# Interface chemistry of a minibinder against a serralysin C-terminal domain-containing protein

The target was a peptidase M10 serralysin C-terminal domain-containing protein from Novosphingobium: MTTFDTTVRGTAGNDVLGSTSTSLNQLIRAGAGDDVLRGGKGDDRLVGGAGDDIMSGGKGADQFYFNSADVGAGQTDTDRIVDLNFADGDTIVFDNYGAGFFADKAGLNAFDGGNDAIVSSFAGLKNLVNGSGGAVTAANGGNNLLILTITYDTDHTQIIRISNGWAGFDGSVI

The starting design was an 81-residue minibinder: DFDRYDFAEAFIKFLDENKGKDEILEFPFGKYTAYLSYDDKKKRFSILIVNNKTGKSKSKIYQVEDENELIRLALEILKKQ

Predicted complex (target, then binder):
């Protein structure tokens, strides 16, 4: 079990959360609404929740956390990660997508009994996309923007826009 | 139209790169410029957003106690046009 120095919790409204003045490891749970999450210096976990969220991990090894429950039926959530840096130990974490959705894909680590995926490199991300059978797609959004689209449970769509991510993704060799 | 993702990304980077400066900071974004200062004695930020074409401010000068409120306020002011 990961232990954080503090937990920051949002409301159902549009919030800006997190402390950048400290190196504390924060769990930031924004809830519903279109939120901005800032991790700052510590090793943080950023949970945007429902809505269209903007996430900055900052310095340290940060987890950008996505849960299948974040998107309602027939809905699309569009989130932005502004400073993903795998070399700093950052990860993208996918949770609660169901047995086998991410399991056994090359370059991924199970987080919790096979229902999760942890992506720690652009090579791992490319393996996830290539192995998904079309459930996860990647597009060049221009200006080095990587656009991931995850389609699940027939009509649930999670879009994750990764600033400065296209070149690393496109240049990865599997 | 206003792109909140691009604004927030650029504004967060600007704030991080300019921590601790005790001068009036200028953050141009599209047709607006945000003028920012920090009063170290009162521990407060001041912000004024100006339309570059008209020279008119969008609001009075606001004072807030932390950067997260500064970001939230800027997003709300700019969204309203």
């Amino acid at each position: 079990m990961t232990t954080f120095d503090t937990t920051v919790r949002g409301t159902a409204g549009n919030d800006v959360l997190g402390s950048t003045s400290t190196s504390l490891n924060q769990l930031i749970r924004a809830g519903a609404g279109d939120d901005v999450l800032r991790g700052g210096k510590g090793d943080d976990r950023l949970v945007g929740g429902a809505g269209d969220d903007i996430m900055s991990g900052g310095k340290g090894a940060d987890q950008f956390y996505f849960n299948s429950a974040d998107v309602g039926a027939g809905q699309t959530d569009t989130d932005r990660i502004v400073d993903l840096n795998f070399a700093d130990g950052d990860t993208i974490v996918f949770d609660n997508y169901g047995a086998g959705f991410f399991a056994d894909k090359a370059g991924l680590n199970a987080f919790d009994g096979g229902n999760d995926a942890i992506v720690s490199s652009f090579a791992g991300l490319k393996n996830l996309v290539n192995g998904s059978g079309g459930a996860v797609t990647a597009a060049n959004g221009g200006n080095n923007l990587l656009i991931l689209t995850i389609t699940y449970d027939t009509d649930h769509t999670q879009i994750i826009r990764i600033s400065n991510g296209w070149a690393g993704f496109d240049g990865s060799v599997i | 139209d206003f792109d909140r993702y691009d604004f927030a990304e650029a504004f967060i980077k600007f704030l991080d790169e300019n921590k601790g400066k005790d001068e009036i900071l200028e953050f141009p974004f599209g047709k607006y410029t945000a003028y920012l200062s920090y009063d170290d004695k009162k521990k407060r930020f001041s912000i004024l957003i100006v339309n570059n074409k008209t020279g008119k401010s969008k609001s009075k000068i606001y004072q807030v106690e932390d950067e997260n409120e500064l970001i939230r306020l800027a997003l709300e002011i700019l969204k309203k046009q």

The site combined nonpolar side chains on the target's strands (V16, I54) with arginines (R38, R80) and neighboring loops. The binder's first helix ran past target I54, R80 and R38, while its second helix faced V16 and R38. All structures and outcomes described here were computed, and none was tested by experiment. Every mutant was made from, and compared with, the baseline, meaning the best design up to that point.

## 1. Y5→S, L70→A and I77→V

Together, Y5→S, L70→A and I77→V were predicted to be beneficial. In the first helix, serine gave up the tyrosine's hydrogen bond to the backbone of target T78, but still lay against I54 and R80 and now hydrogen-bonded to R80 and R161. Binder D3 also gained a salt bridge with target R161, and binder I12 reached target S56. A small hydroxyl group may suit this arginine-rich spot, although the second-helix mutations, which made no lasting target contact, could have contributed. This mutant became the baseline.

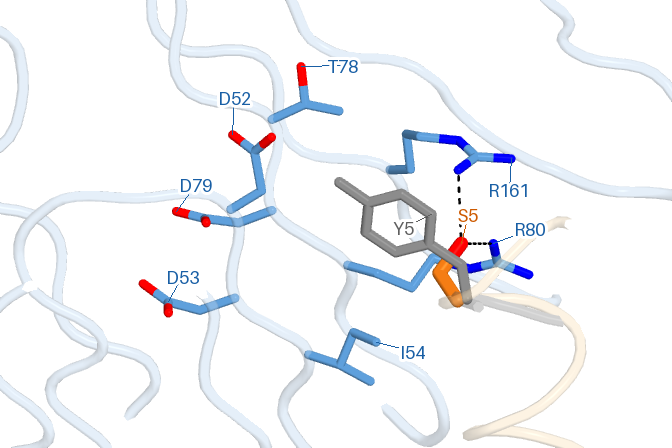
Y5→S near target I54, T78, R80 and R161, with the old side chain gray, the new one orange and target residues blue. Throughout, dashed lines are the polar contacts of just the one model drawn; the description keeps to bonds found in a majority of the models.

## 2. D6→E, N68→Q and I71→M

The combination of D6→E, N68→Q and I71→M was strongly disfavored by the calculation, which found no reliable binding arrangement. Binder D6 had paired with target R80, while N68 and I71 had met target V16 and R38. Each replacement kept similar chemistry but reached farther, suggesting a tight fit somewhere among these positions.

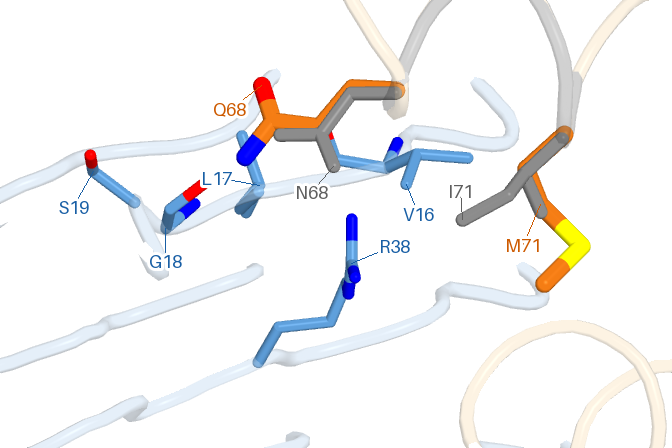
N68→Q and I71→M, overlaid on the earlier pose, near target V16, G18 and R38.

## 3. R44→I

R44→I was predicted to strengthen binding. Neither side chain at this third-strand position touched the target consistently, so the contacts offered no explanation. Isoleucine generally suits β-strands and may have supported the binder's fold. The mutation was carried forward.

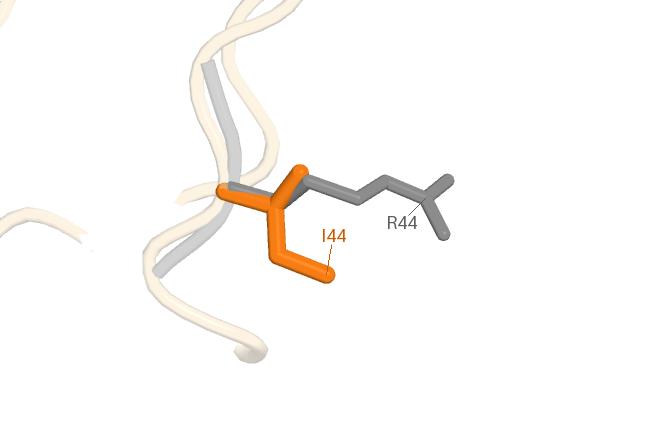
R44→I, with no target residue close enough to be drawn.

## 4. D6→Q, A8→L, D16→E and I71→T

With D6→Q, A8→L, D16→E and I71→T, the modelled interaction became far weaker, and the binder could not be placed with confidence. The mutations removed the charge facing target R80, added bulk against I54, lengthened the acid paired with R38 and reduced the nonpolar surface meeting V16. Their separate effects could not be resolved.

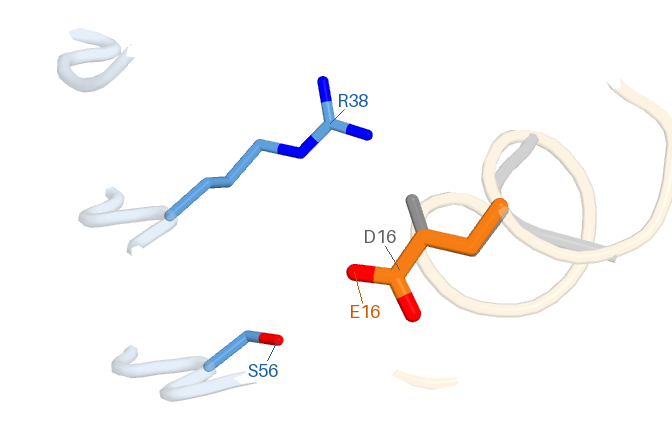
D16→E, superimposed on the earlier pose, beside target R38 and S56.

## 5. I12→R

I12→R alone was predicted to be highly deleterious, leaving the binding geometry uncertain. The isoleucine, in the first helix, had rested against target R38 and S56. A long, charged side chain probably fitted poorly where a compact nonpolar one had been, and R38 may also have repelled it.

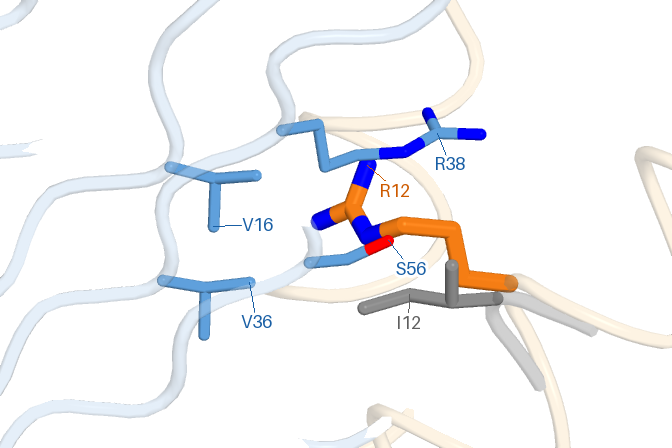
I12→R, overlaid on the earlier pose, among target V16, V36, R38 and S56.

## 6. D6→E, I12→E and E67→V

Introducing D6→E, I12→E and E67→V was predicted to weaken binding greatly, again without a dependable pose. Glutamate at binder position 12 might have been expected to attract target R38, but it replaced a nonpolar contact, while valine could not preserve the salt bridge from E67 to R38. The longer acid facing target R80 further obscured the cause.

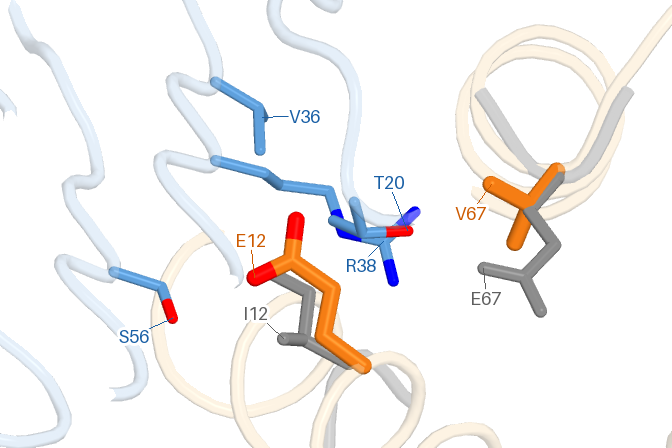
I12→E and E67→V, placed on the earlier pose, near target T20, R38 and S56.

## 7. N68→Y

The calculation strongly disfavored N68→Y and gave no trustworthy placement. From the second helix, asparagine had touched target V16 and hydrogen-bonded to both R38 and the backbone of G18. A large aromatic ring was probably unable to reproduce that short-range polar fit.

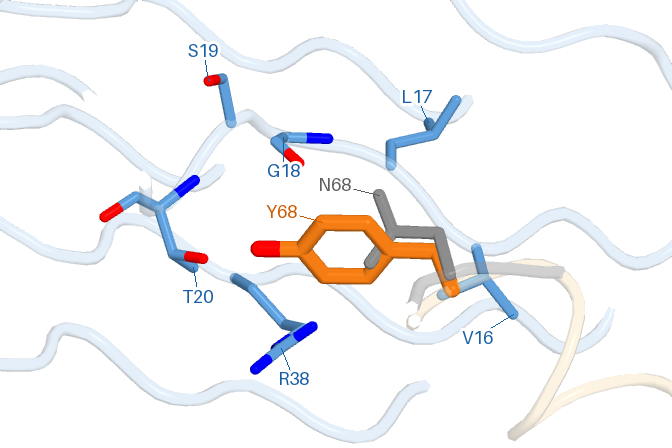
N68→Y, superimposed on the earlier pose, beside target V16, G18 and R38.

## 8. R4→Q, D6→N, K19→R and E67→D

The mutant carrying R4→Q, D6→N, K19→R and E67→D had a much weaker modelled interaction. Q4 lost the arginine's hydrogen bond to the backbone of target D52 and only grazed I54, while N6 replaced the salt bridge to target R80 with a hydrogen bond. Binder D67 still paired with target R38, and R19 kept a positive charge near it. The first-helix losses were thus the likelier, though unproven, cause.

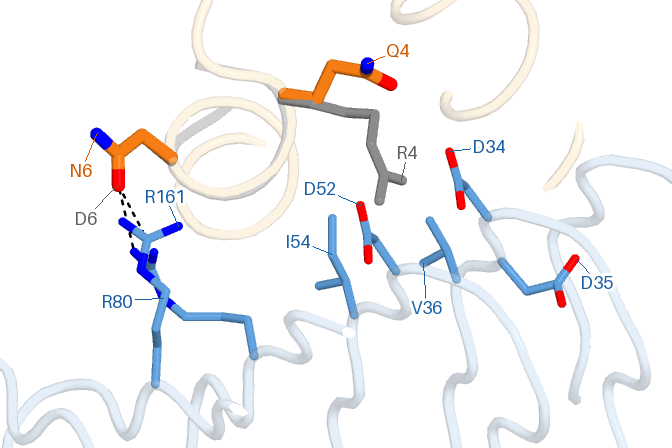
R4→Q and D6→N near target D52, I54 and R80.

## 9. E9→Q, E67→W and I71→W

E9→Q, E67→W and I71→W were together predicted to be severely deleterious, and no credible complex emerged. The mutant lacked the acids that had paired with target R80 and R38, and carried bulky rings on the helix facing V16 and R38. Lost charge, crowding or both could have been responsible.

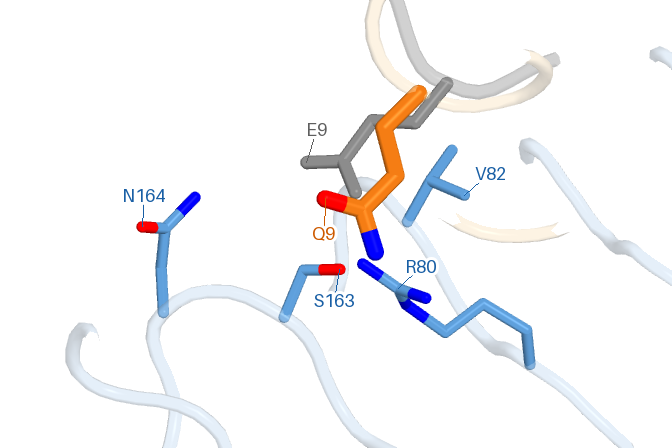
E9→Q, overlaid on the earlier pose, beside target R80, V82 and S163.

## 10. N68→D

N68→D was predicted to weaken binding sharply. Aspartate stayed against target V16 and formed a salt bridge with R38, but the hydrogen bond to the G18 backbone disappeared, as did the contact between binder I12 and target S56. Asparagine's amide can donate a hydrogen bond, whereas a carboxylate cannot. Taken with the tyrosine and glutamine mutants, this suggested that the position needed both that donor and a short reach.

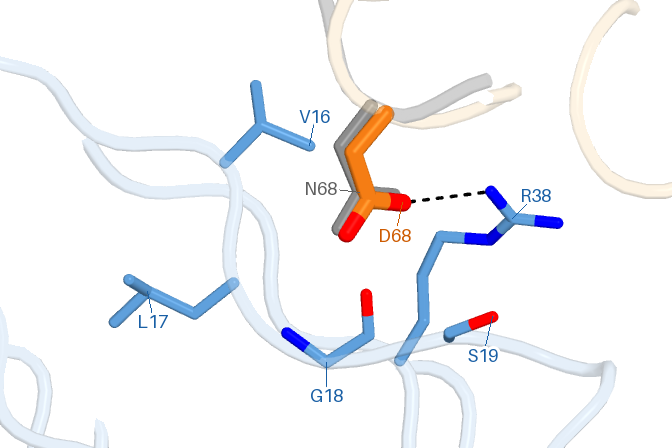
N68→D beside target V16, G18 and R38.

## 11. R72→Y

R72→Y was predicted to be neutral. Tyrosine lay against target V16 as arginine had, and binder R4 gained a hydrogen bond to the backbone of target D34. Either side chain apparently offered enough surface to cover the valine, and the baseline retained R72.

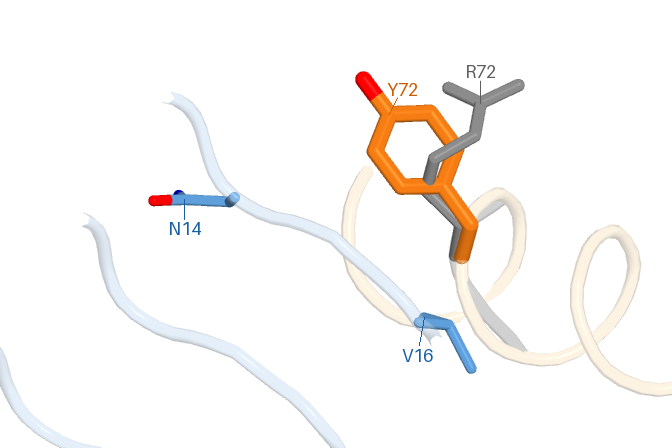
R72→Y near target N14 and V16.

## 12. L15→Q

After L15→Q, the modelled interaction was far weaker. The first-helix leucine had only brushed target R38, whereas glutamine hydrogen-bonded to it. Binder E67 also packed against R38, and the positive charge of binder K19 was no longer close by. These seemingly helpful changes did not explain the result; the leucine may have been supporting the binder's own core.

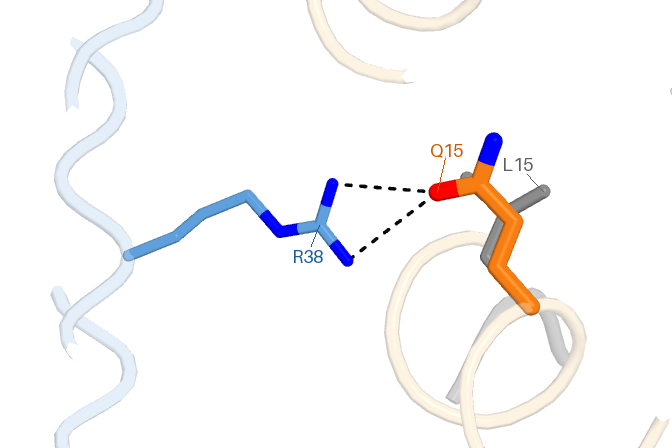
L15→Q next to target R38.

## 13. E9→Q

On its own, E9→Q was disfavored by the calculation. Glutamine preserved the contact with target V82 and the hydrogen bond to S163, but engaged R80 through a hydrogen bond instead of a salt bridge. Because the shape hardly changed, the lost negative charge was the probable cause.

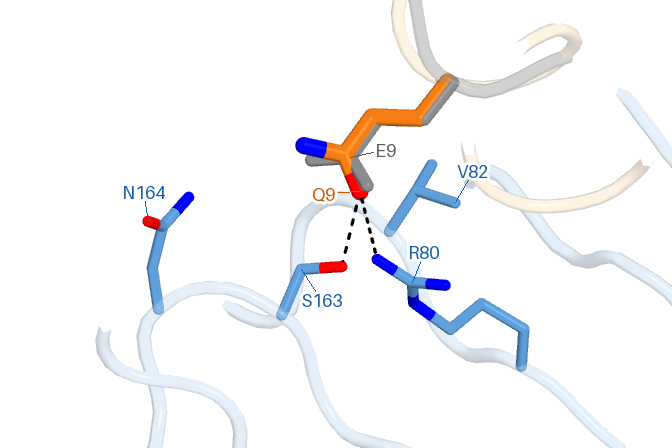
E9→Q among target R80, V82, S163 and N164.

## 14. F11→L, D22→P, E26→K and E65→K

The set F11→L, D22→P, E26→K and E65→K was favored by the calculation. These positions lay in the first helix (11), the first strand (26) and loops (22, 65), and none made persistent target contact before or after. Binder R4 nevertheless gained packing against target D34 and a hydrogen bond to its backbone. A similar bond had appeared with the neutral R72→Y, so an indirect effect through the fold or overall charge remained plausible. All four mutations entered the baseline.

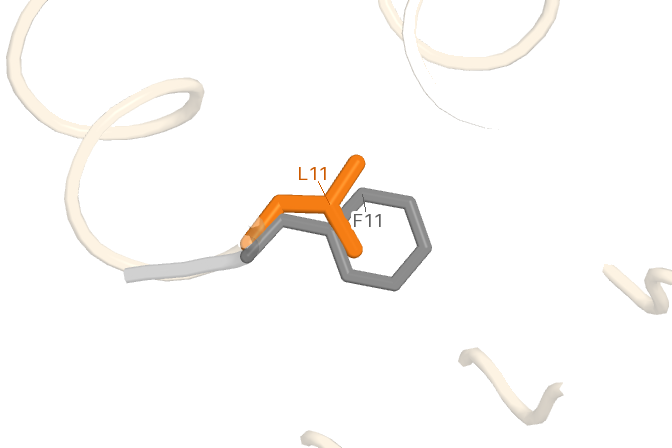
F11→L, with no target residue near enough to be shown.

## 15. E67→M

E67→M was predicted to be deleterious. Methionine lay against target R38 but could not maintain the salt bridge, and binder I12 lost its contacts with target R38 and S56. Although binder K19 no longer sat near R38, the net result suggested that the acid helped hold this arginine in a useful position.

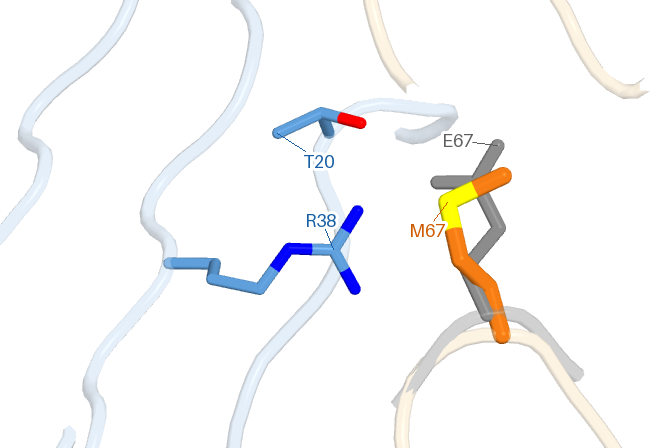
E67→M near target T20 and R38.

## 16. R4→T, D6→E, I12→V and R72→Q

Combining R4→T, D6→E, I12→V and R72→Q made the modelled interaction much weaker. T4 lost the hydrogen bonds to the backbone of target D34 and D52 and scarcely reached I54. E6 made only marginal contact with target R80, as did V12 with V36, R38 and S56. Q72 stayed on target V16, and new backbone hydrogen bonds, from Q72 to target N14 and from binder K13 to target V82, did not compensate. The first helix appeared to have loosened, though no single mutation could be blamed.

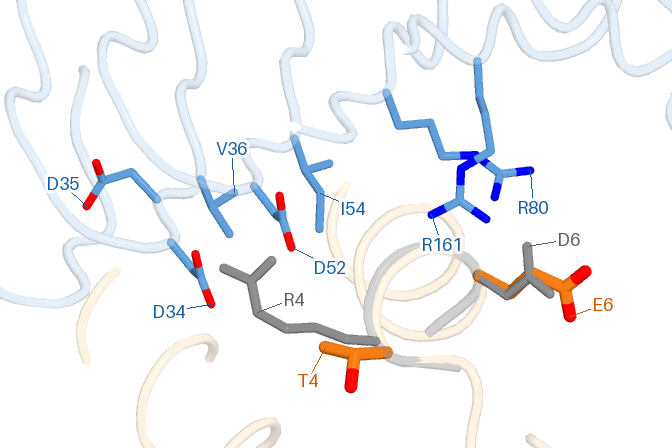
R4→T and D6→E near target D34, D52, I54 and R80.

## The final design and what the predictions favored

The best design was mutant 14, which combined Y5→S, F11→L, D22→P, E26→K, R44→I, E65→K, L70→A and I77→V. Its interface was modelled with confidence, and it was predicted to bind far more strongly than the starting design.

Its sequence was: DFDRSDFAEALIKFLDENKGKPEILKFPFGKYTAYLSYDDKKKIFSILIVNNKTGKSKSKIYQVKDENEAIRLALEVLKKQ

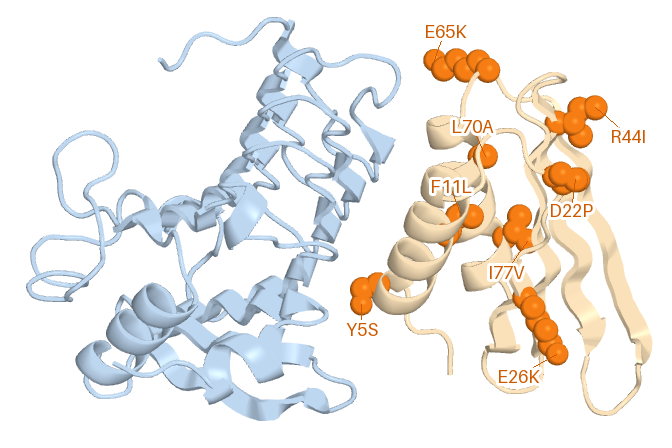
The final complex, with the target pale blue, the binder pale orange and the side chains that differ from the start as orange spheres.

The predictions favored acids facing the target's arginines: binder D3 at R161, D6 and E9 at R80, and D16 and E67 at R38. Single mutants supported the need for charge at E9 and E67. They also favored nonpolar I12 against target R38 and S56, asparagine at position 68 for its bond to the target's G18 backbone, and leucine at position 15.

Evidence was less direct for the long reach of binder R4 toward target D34 and D52, small S5 and A8 against target I54, and I71 against target V16, since these changed only in combinations. Position 72 accepted arginine or tyrosine, and several positions away from the interface left room for predicted gains. The changes to avoid were neutralizing the paired acids, charging position 12, enlarging position 68, and trading an established backbone hydrogen bond or a leucine for another polar contact with target R38.